Variants of a minibinder against NuoE

The target is the bacterial NADH-quinone oxidoreductase subunit NuoE.

Target sequence: MAQEAGRRFEKVIQILDGHHRDRTRLVPILQAVQEEYRFLPEEVMTLVATSLGISPAKVYGVATFYSHFALQPKGKYVIRVCDGTACHVKGSQDLVDALQAKLGLGGARKTTPDMMFTLETVSCLGACGLAPAMVVNEDVHGQVGPDQACEILEGIRQQEGM

Starting binder sequence: PHHFNHLPKGLREVLLEFKRNFDEKARIIRKKGERYGDPEMEKQIKILEKLKKEPLKFMKRKGIKSKKDFQDHIFDVLIN

Backbone model:
């Protein structure tokens, strides 16, 4: 625990020193952090902010608006379900509930512990005519009921040897 | 209409993503501003909201002509 946390901070310090702790290099610094950690952990972004003399909220702002930064660990398969007004009429919540139960997710947790699946809701997928719709990475699955969604997930798990 | 078809592809794509996701991203950033005690964050979000609402007018005024210009402007608003 302490040794692993020290290794995380040690690598961040090396990245910061390599960029001369220069606040104008914040974006390259965050890119290097994400390459090392696969996402931007909150404690690491706070350390970056403190080291550069910038409010942590400002570092979050930059990380949030640069679309290639991941603020949460993202699984290998990112499942998105539309919960916008037009899609919600036909049971997208039932779909979300079933997927949460199948994956053991809920509340603030959006990614499975094995880093295989992330479940997100979005306000529009651009596929409202196919509602309820579920998109797995780039694969669109229209008119998907809870049972069919779970079958799709189970198929992915078998493909991955799970 | 096709207001953005004349923009370079990279700029058009980042602008459309910015507009599509602005409200959710702004909500996230407001919460972080409260958590870390940064009262300037609302002012900065309001500046970015002008870009969302009138992007062509804003980008012409600020000289934003590329994906890099767009991203540099976002950085400048949030950091400076």
């Amino acid at each position: 625990m302490a040794q692993e946390a020290g290794r995380r901070f040690e690598k961040v310090i090396q990245i910061l020193d390599g960029h001369h702790r220069d606040r104008t290099r914040l974006v390259p610094i965050l890119q290097a952090v994400q390459e090392e950690y696969r996402f931007l952990p909150e404690e690491v972004m706070t350390l970056v902010a403190t080291s550069l003399g910038i409010s942590p909220a400002k570092v979050y702002g930059v990380a949030t608006f640069y679309s290639h930064f991941a603020l949460q660990p993202k699984g290998k398969y990112v499942i998105r379900v539309c919960d916008g007004t037009a899609c919600h009429v036909k049971g997208s919540q039932d779909l979300v509930d079933a997927l949460q139960a199948k994956l053991g997710l809920g509340g603030a947790r959006k990614t499975t512990p094995d880093m295989m699946f992330t479940l997100e809701t979005v306000s529009c997928l651009g596929a409202c005519g196919l509602a309820p719709a579920m998109v797995v990475n780039e694969d669109v699955h229209g008119q998907v009921g809870p049972d069919q969604a779970c079958e799709i997930l189970e198929g992915i798990r078998q493909q991955e040897g799970m | 209409p096709h207001h953005f078809n004349h923009l370079p592809k990279g700029l058009r794509e980042v602008l459309l993503e910015f507009k599509r996701n602005f409200d959710e991203k702004a909500r996230i950033i407001r919460k972080k501003g409260e958590r870390y005690g940064d009262p300037e964050m609302e002012k900065q979000i309001k500046i970015l909201e002008k870009l969302k609402k009138e992007p062509l007018k804003f980008m012409k005024r600020k000289g934003i002509k590329s994906k890099k210009d767009f991203q540099d402007h976002i950085f400048d608003v949030l950091i400076n």

All structures and binding effects described here are predicted by computation, and none has been measured.

1. The starting binder is the first template, the best design so far and the basis for comparison. Its Tyr36, in helix 1, hydrogen-bonds to target Glu42 and rests against Pro56, Ala57 and Tyr60. Its loop residue Asp38 hydrogen-bonds to target Ser55, touches Ala57 and forms a salt bridge with Lys58. What happens with glutamate in place of both Tyr36 and Asp38?

Prediction: Binding is expected to stay about the same, and the template is kept. Binder Glu36 sits near the like charge of target Glu42, binder Glu38 only grazes target Ala57, and binder Arg35 and Glu40 lose their salt bridges. New contacts, including binder Ile28 against target Tyr60 and Thr64, may compensate.

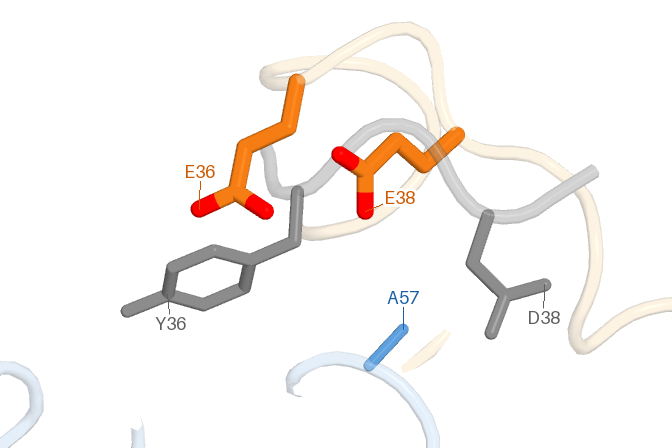
Glutamate in place of Tyr36 and Asp38 near target Ala57, with the old binder overlaid on the new pose, old side chains gray, new ones orange and target residues blue. Here and below, any dashes link polar atoms that lie close in one sampled model; the text goes by what most predictions agree on, which may be fewer bonds.

2. Binder Gln71, in helix 4, lies against target Tyr66 and makes a backbone hydrogen bond to it. What does phenylalanine in place of Gln71 do?

Prediction: The mutation is predicted to strengthen binding, and it joins the template. Phe71 keeps both interactions, so the likely gain is that an aromatic ring fits against the target's tyrosine better than a flexible, polar amide does.

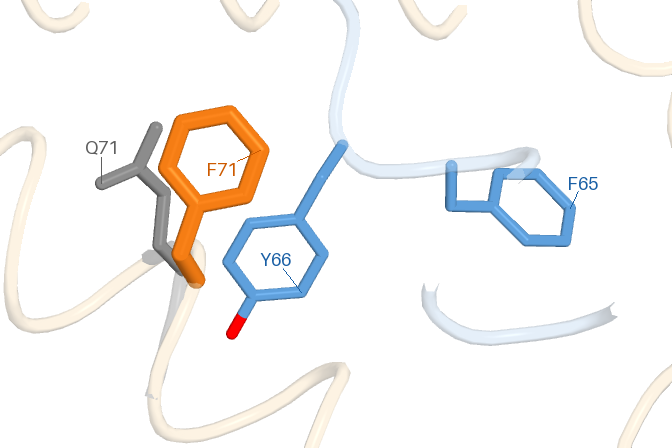
Phenylalanine in place of Gln71, with target Phe65 and Tyr66.

3. Binder Glu40, in helix 2, forms a salt bridge with target Lys58. Does glutamine in place of Glu40 matter?

Prediction: Computed binding is essentially unchanged, so the template keeps Glu40. Glutamine hydrogen-bonds to the same lysine, suggesting that a neutral polar partner can serve here.

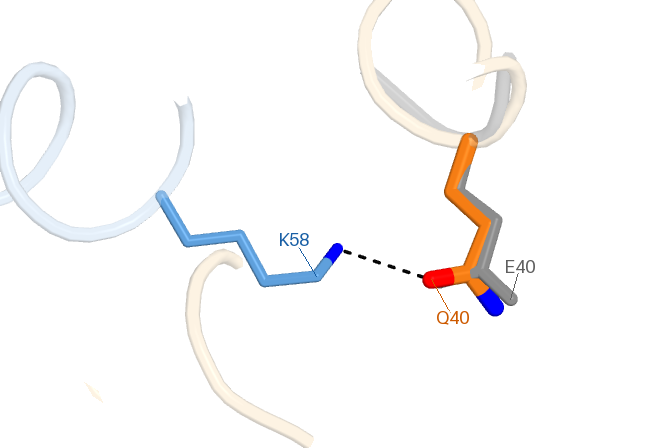
Glutamine in place of Glu40, overlaid beside target Lys58.

4. Binder Ala26, in helix 1, makes only glancing contact with target Phe65. What follows from tyrosine in place of Ala26?

Prediction: This design is predicted to weaken binding and is set aside. The tyrosine finds no lasting target contact, while binder Glu40 loses its salt bridge and binder Ile79 leaves target Leu26. The large ring may fit poorly and shift the binder's seating.

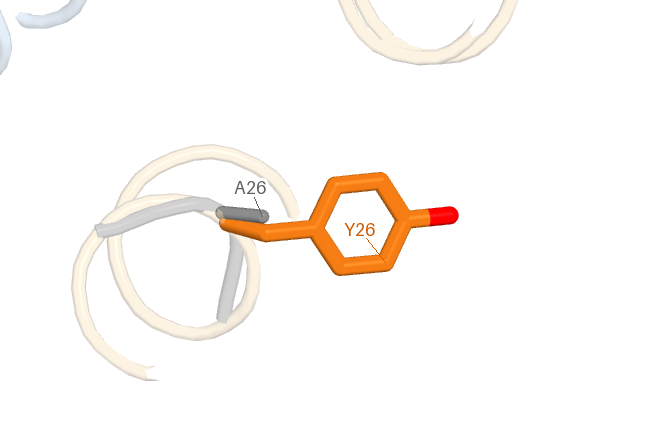
Tyrosine in place of Ala26, overlaid, with no target residue near enough to draw.

5. Binder Arg35, in helix 1, pairs its charge with target Glu42. How does tyrosine in place of Arg35 fare?

Prediction: Modelled binding holds level, and the template stands. Tyrosine makes no stable contact with the target, which suggests that the lost salt bridge contributes little.

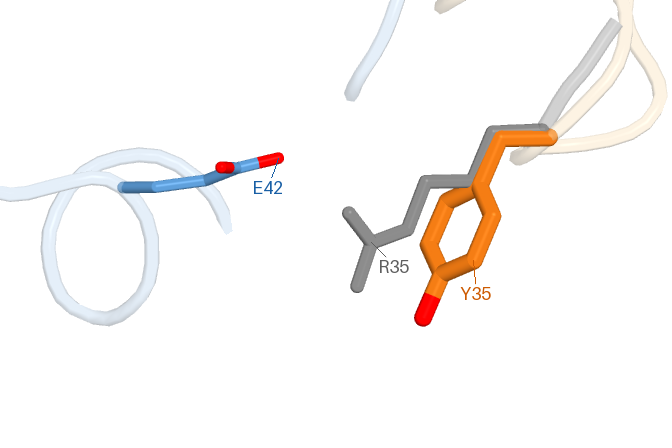
Tyrosine in place of Arg35, with target Glu42.

6. Binder Phe75, in helix 4, sits against target Leu26 and Val27. What is the effect of tyrosine in place of Phe75?

Prediction: Little change in binding is predicted, and Phe75 stays. Tyrosine keeps those hydrophobic contacts and reaches target Val62, so the site appears to accept either ring. Elsewhere, binder Glu17 hydrogen-bonds to target Ser123 and binder Arg20 engages target Asp83 and Thr121, without evident net benefit.

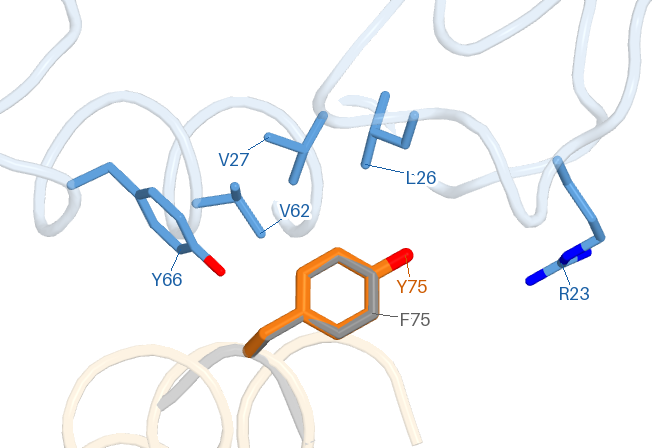
Tyrosine in place of Phe75, overlaid among target Arg23, Leu26, Val27, Val62 and Tyr66.

7. Binder Phe22, in helix 1, touches target Phe65, while binder Phe75 covers target Leu26 and Val27. What about tyrosine in place of Phe22 together with glutamine in place of Phe75?

Prediction: The pair is predicted to weaken binding, and neither mutation is kept. Binder Tyr22 still meets target Phe65. Binder Gln75 hydrogen-bonds to the backbone of target Thr24 and Val27 and touches Val62, but the former ring's packing is gone, as is the backbone hydrogen bond of binder Phe71. Losing hydrophobic cover at position 75 is a plausible cause, though neither mutation is tested alone.

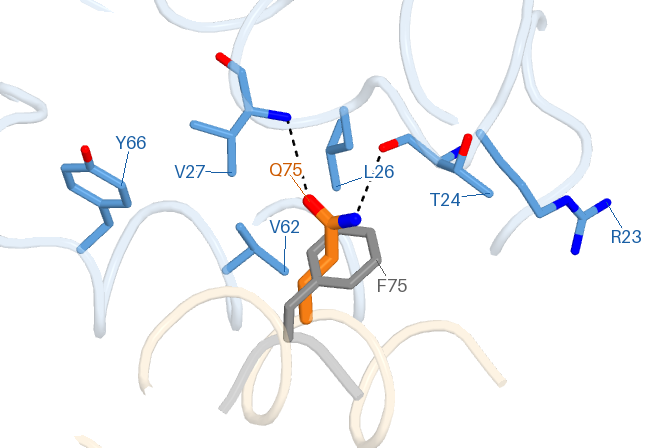
Glutamine in place of Phe75, with target Arg23, Thr24, Leu26, Val27, Val62 and Tyr66.

8. Binder Lys32, in helix 1, forms a salt bridge with target Glu42 and lies along Ala57 and Tyr60. What does leucine in place of Lys32 do?

Prediction: Leucine is predicted to weaken binding, so Lys32 remains. Only the contact with target Tyr60 survives. Lysine probably suits this spot because its long hydrocarbon stem can pack while its charged tip reaches the glutamate.

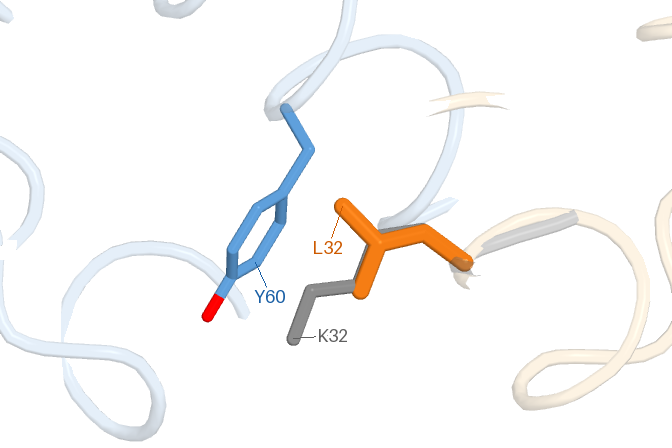
Leucine in place of Lys32, overlaid beside target Tyr60.

9. The template's Arg35 still pairs with target Glu42. What happens with leucine in place of Arg35?

Prediction: Binding is computed to be much as before, and the template is unchanged. Leucine has no steady partner on the target, again suggesting that this salt bridge is dispensable. Binder Ile79 gains contact with target Ile54, while binder Asp38 stops touching target Ala57.

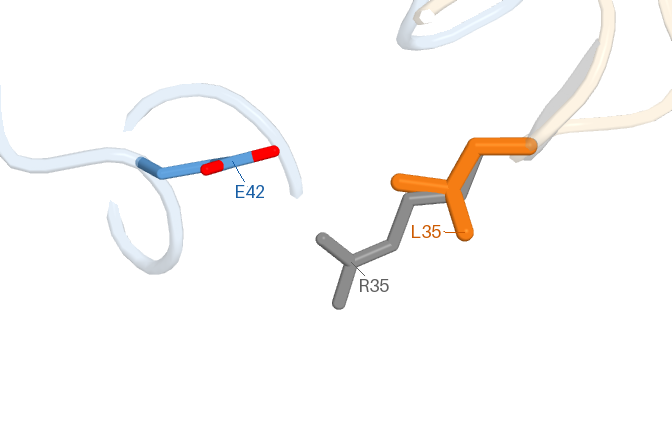
Leucine in place of Arg35, with target Glu42.

10. Binder Leu78, in helix 4, rests on Gly61 and Val62 of a target helix. How does phenylalanine in place of Leu78 compare?

Prediction: It is predicted to strengthen binding and is carried into the template. Phe78 keeps those contacts and extends to target Phe65. Nearby, binder Ile79 meets target Ile54, and binder Ile74 parts from target Phe65. The broader ring probably fills the space over the glycine, which lacks a side chain, while adding aromatic packing.

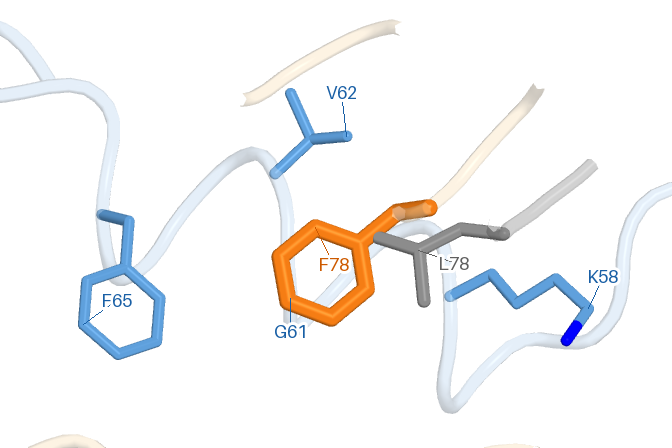
Phenylalanine in place of Leu78, with target Lys58, Gly61, Val62 and Phe65.

11. Binder Tyr36 now hydrogen-bonds to target Glu42 and Thr46 and touches Pro56 and Ala57, while binder Glu40 pairs with target Lys58. What results from aspartate in place of both Tyr36 and Glu40?

Prediction: Together they are predicted to weaken binding, and both are dropped. Binder Asp40 keeps the salt bridge, but binder Asp36 offers only a hydrogen bond to the backbone of target Ala57. Losing the tyrosine's contacts may be responsible. Design 1 tolerates that loss, however, perhaps through its compensating contacts, so the cause remains uncertain.

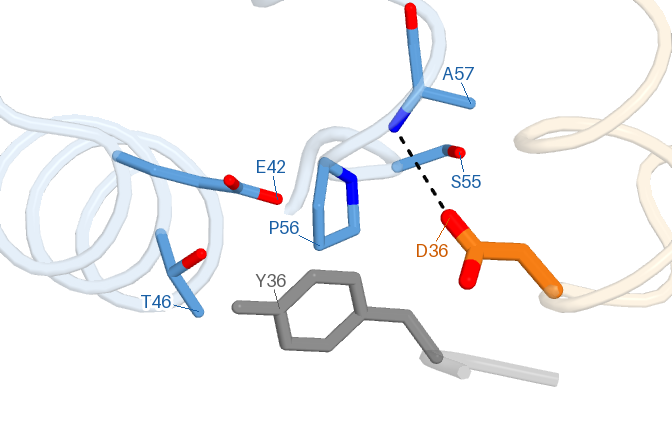
Aspartate in place of Tyr36, with target Glu42, Thr46, Ser55, Pro56 and Ala57.

12. Binder Pro8, in a loop, has no persistent target contact, while binder Ile29, in helix 1, nestles against target Gly61, Thr64 and Phe65. What about aspartate in place of Pro8 and threonine in place of Ile29?

Prediction: No clear shift in binding is predicted, and the template stays. Binder Asp8 likewise has no partner, the smaller Thr29 only brushes the same patch, and binder Phe75 loses contact with target Val62. The contacts do not explain why the looser packing is tolerated.

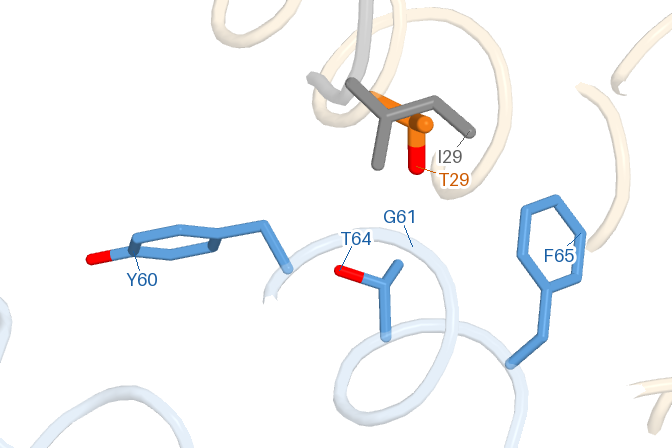
Threonine in place of Ile29, with target Tyr60, Gly61, Thr64 and Phe65.

13. In helix 1, binder Ile28 just reaches target Thr64, and binder Arg35 pairs with target Glu42. What do threonine in place of Ile28 and lysine in place of Arg35 do?

Prediction: Expected binding is about equal, and neither is adopted. The threonine loses a marginal contact and the lysine preserves the salt bridge, so probably little of importance changes. Binder Arg20 also pairs with target Asp83, and binder Ile74 meets target Tyr66.

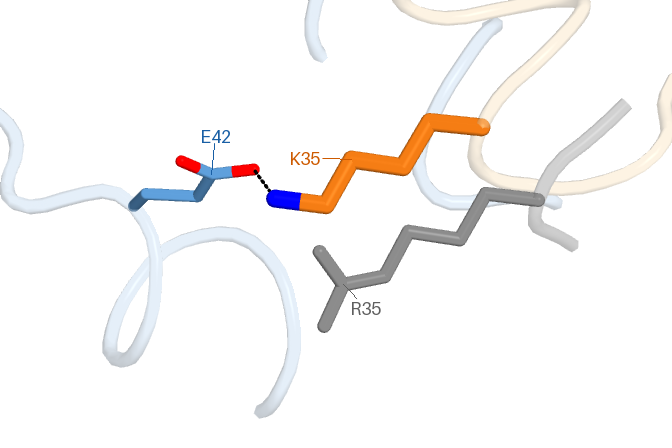
Lysine in place of Arg35, with target Glu42.

14. Binder Lys32 and Arg35 both form salt bridges with target Glu42, and the lysine also touches target Ala57 and Tyr60. What follows from glutamate in place of Lys32 and histidine in place of Arg35?

Prediction: The combination is predicted to weaken binding, leaving the template as it is. Binder Glu32 still touches target Tyr60 but brings a negative charge near Glu42, and binder His35 makes no lasting contact. Since other replacements of Arg35 are tolerated and leucine at 32 is not, the charge reversal is the likelier cause.

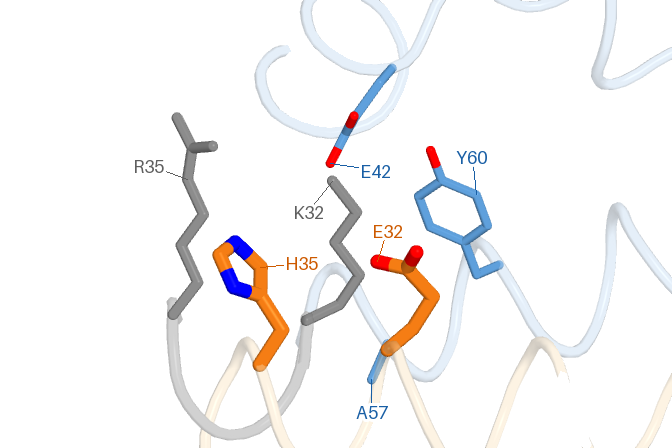
Glutamate in place of Lys32 and histidine in place of Arg35, with target Glu42, Ala57 and Tyr60.

15. Binder Ile29 contacts target Gly61, Thr64 and Phe65, and binder Met41, in helix 2, lies against target Ala57 and Lys58. What happens with valine in place of Ile29 and isoleucine in place of Met41?

Prediction: These mutations are predicted to strengthen binding, and both enter the template. Each keeps its predecessor's partners. Binder Arg20 pairs with target Asp83 and binder Glu40 settles against target Lys58, while binder Gln44 and Phe75 lose contact with target Lys58 and Val62, respectively. Compact, branched side chains may fit more snugly, but neither mutation can be credited alone.

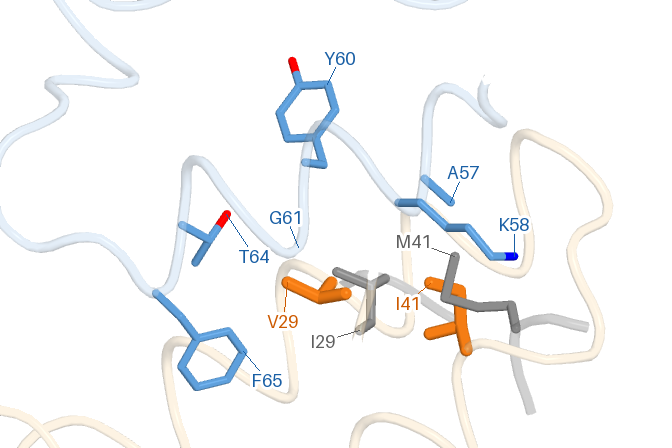
Valine in place of Ile29 and isoleucine in place of Met41, with target Ala57, Lys58, Tyr60, Gly61, Thr64 and Phe65.

Design 15 is the best overall, carrying Val29, Ile41, Phe71 and Phe78. It is predicted to bind far better than the starting binder, and its interface is modelled with confidence.

Final binder sequence: PHHFNHLPKGLREVLLEFKRNFDEKARIVRKKGERYGDPEIEKQIKILEKLKKEPLKFMKRKGIKSKKDFFDHIFDVFIN

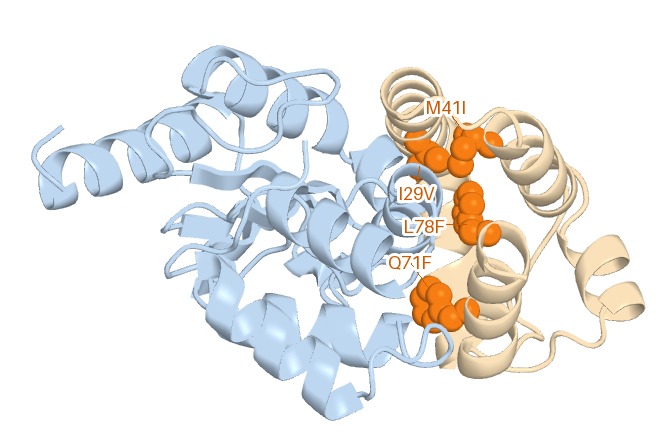
The final complex, with the target pale blue, the binder pale orange and side chains that differ from the start as orange spheres.

The predictions favor a binder that covers target Gly61, Val62, Phe65 and Tyr66, and neighboring Leu26, with hydrophobic side chains. That means phenylalanine at binder positions 71 and 78 and an aromatic ring at 75, with valine at 29 and isoleucine at 41 favored as a pair. Binder Phe18, Phe22 and Leu48 help enclose target Phe65.

Among polar contacts, the predictions favor lysine at binder position 32, facing target Glu42. Binder position 35 is permissive, position 40 accepts glutamate or glutamine opposite target Lys58, and tyrosine is a reasonable choice at 36, on mixed evidence. They argue against a bulky ring at 26 and against removing the positive charge at 32. Less certainly, because each comes with a second mutation, they disfavor glutamine at 75 and aspartate at 36.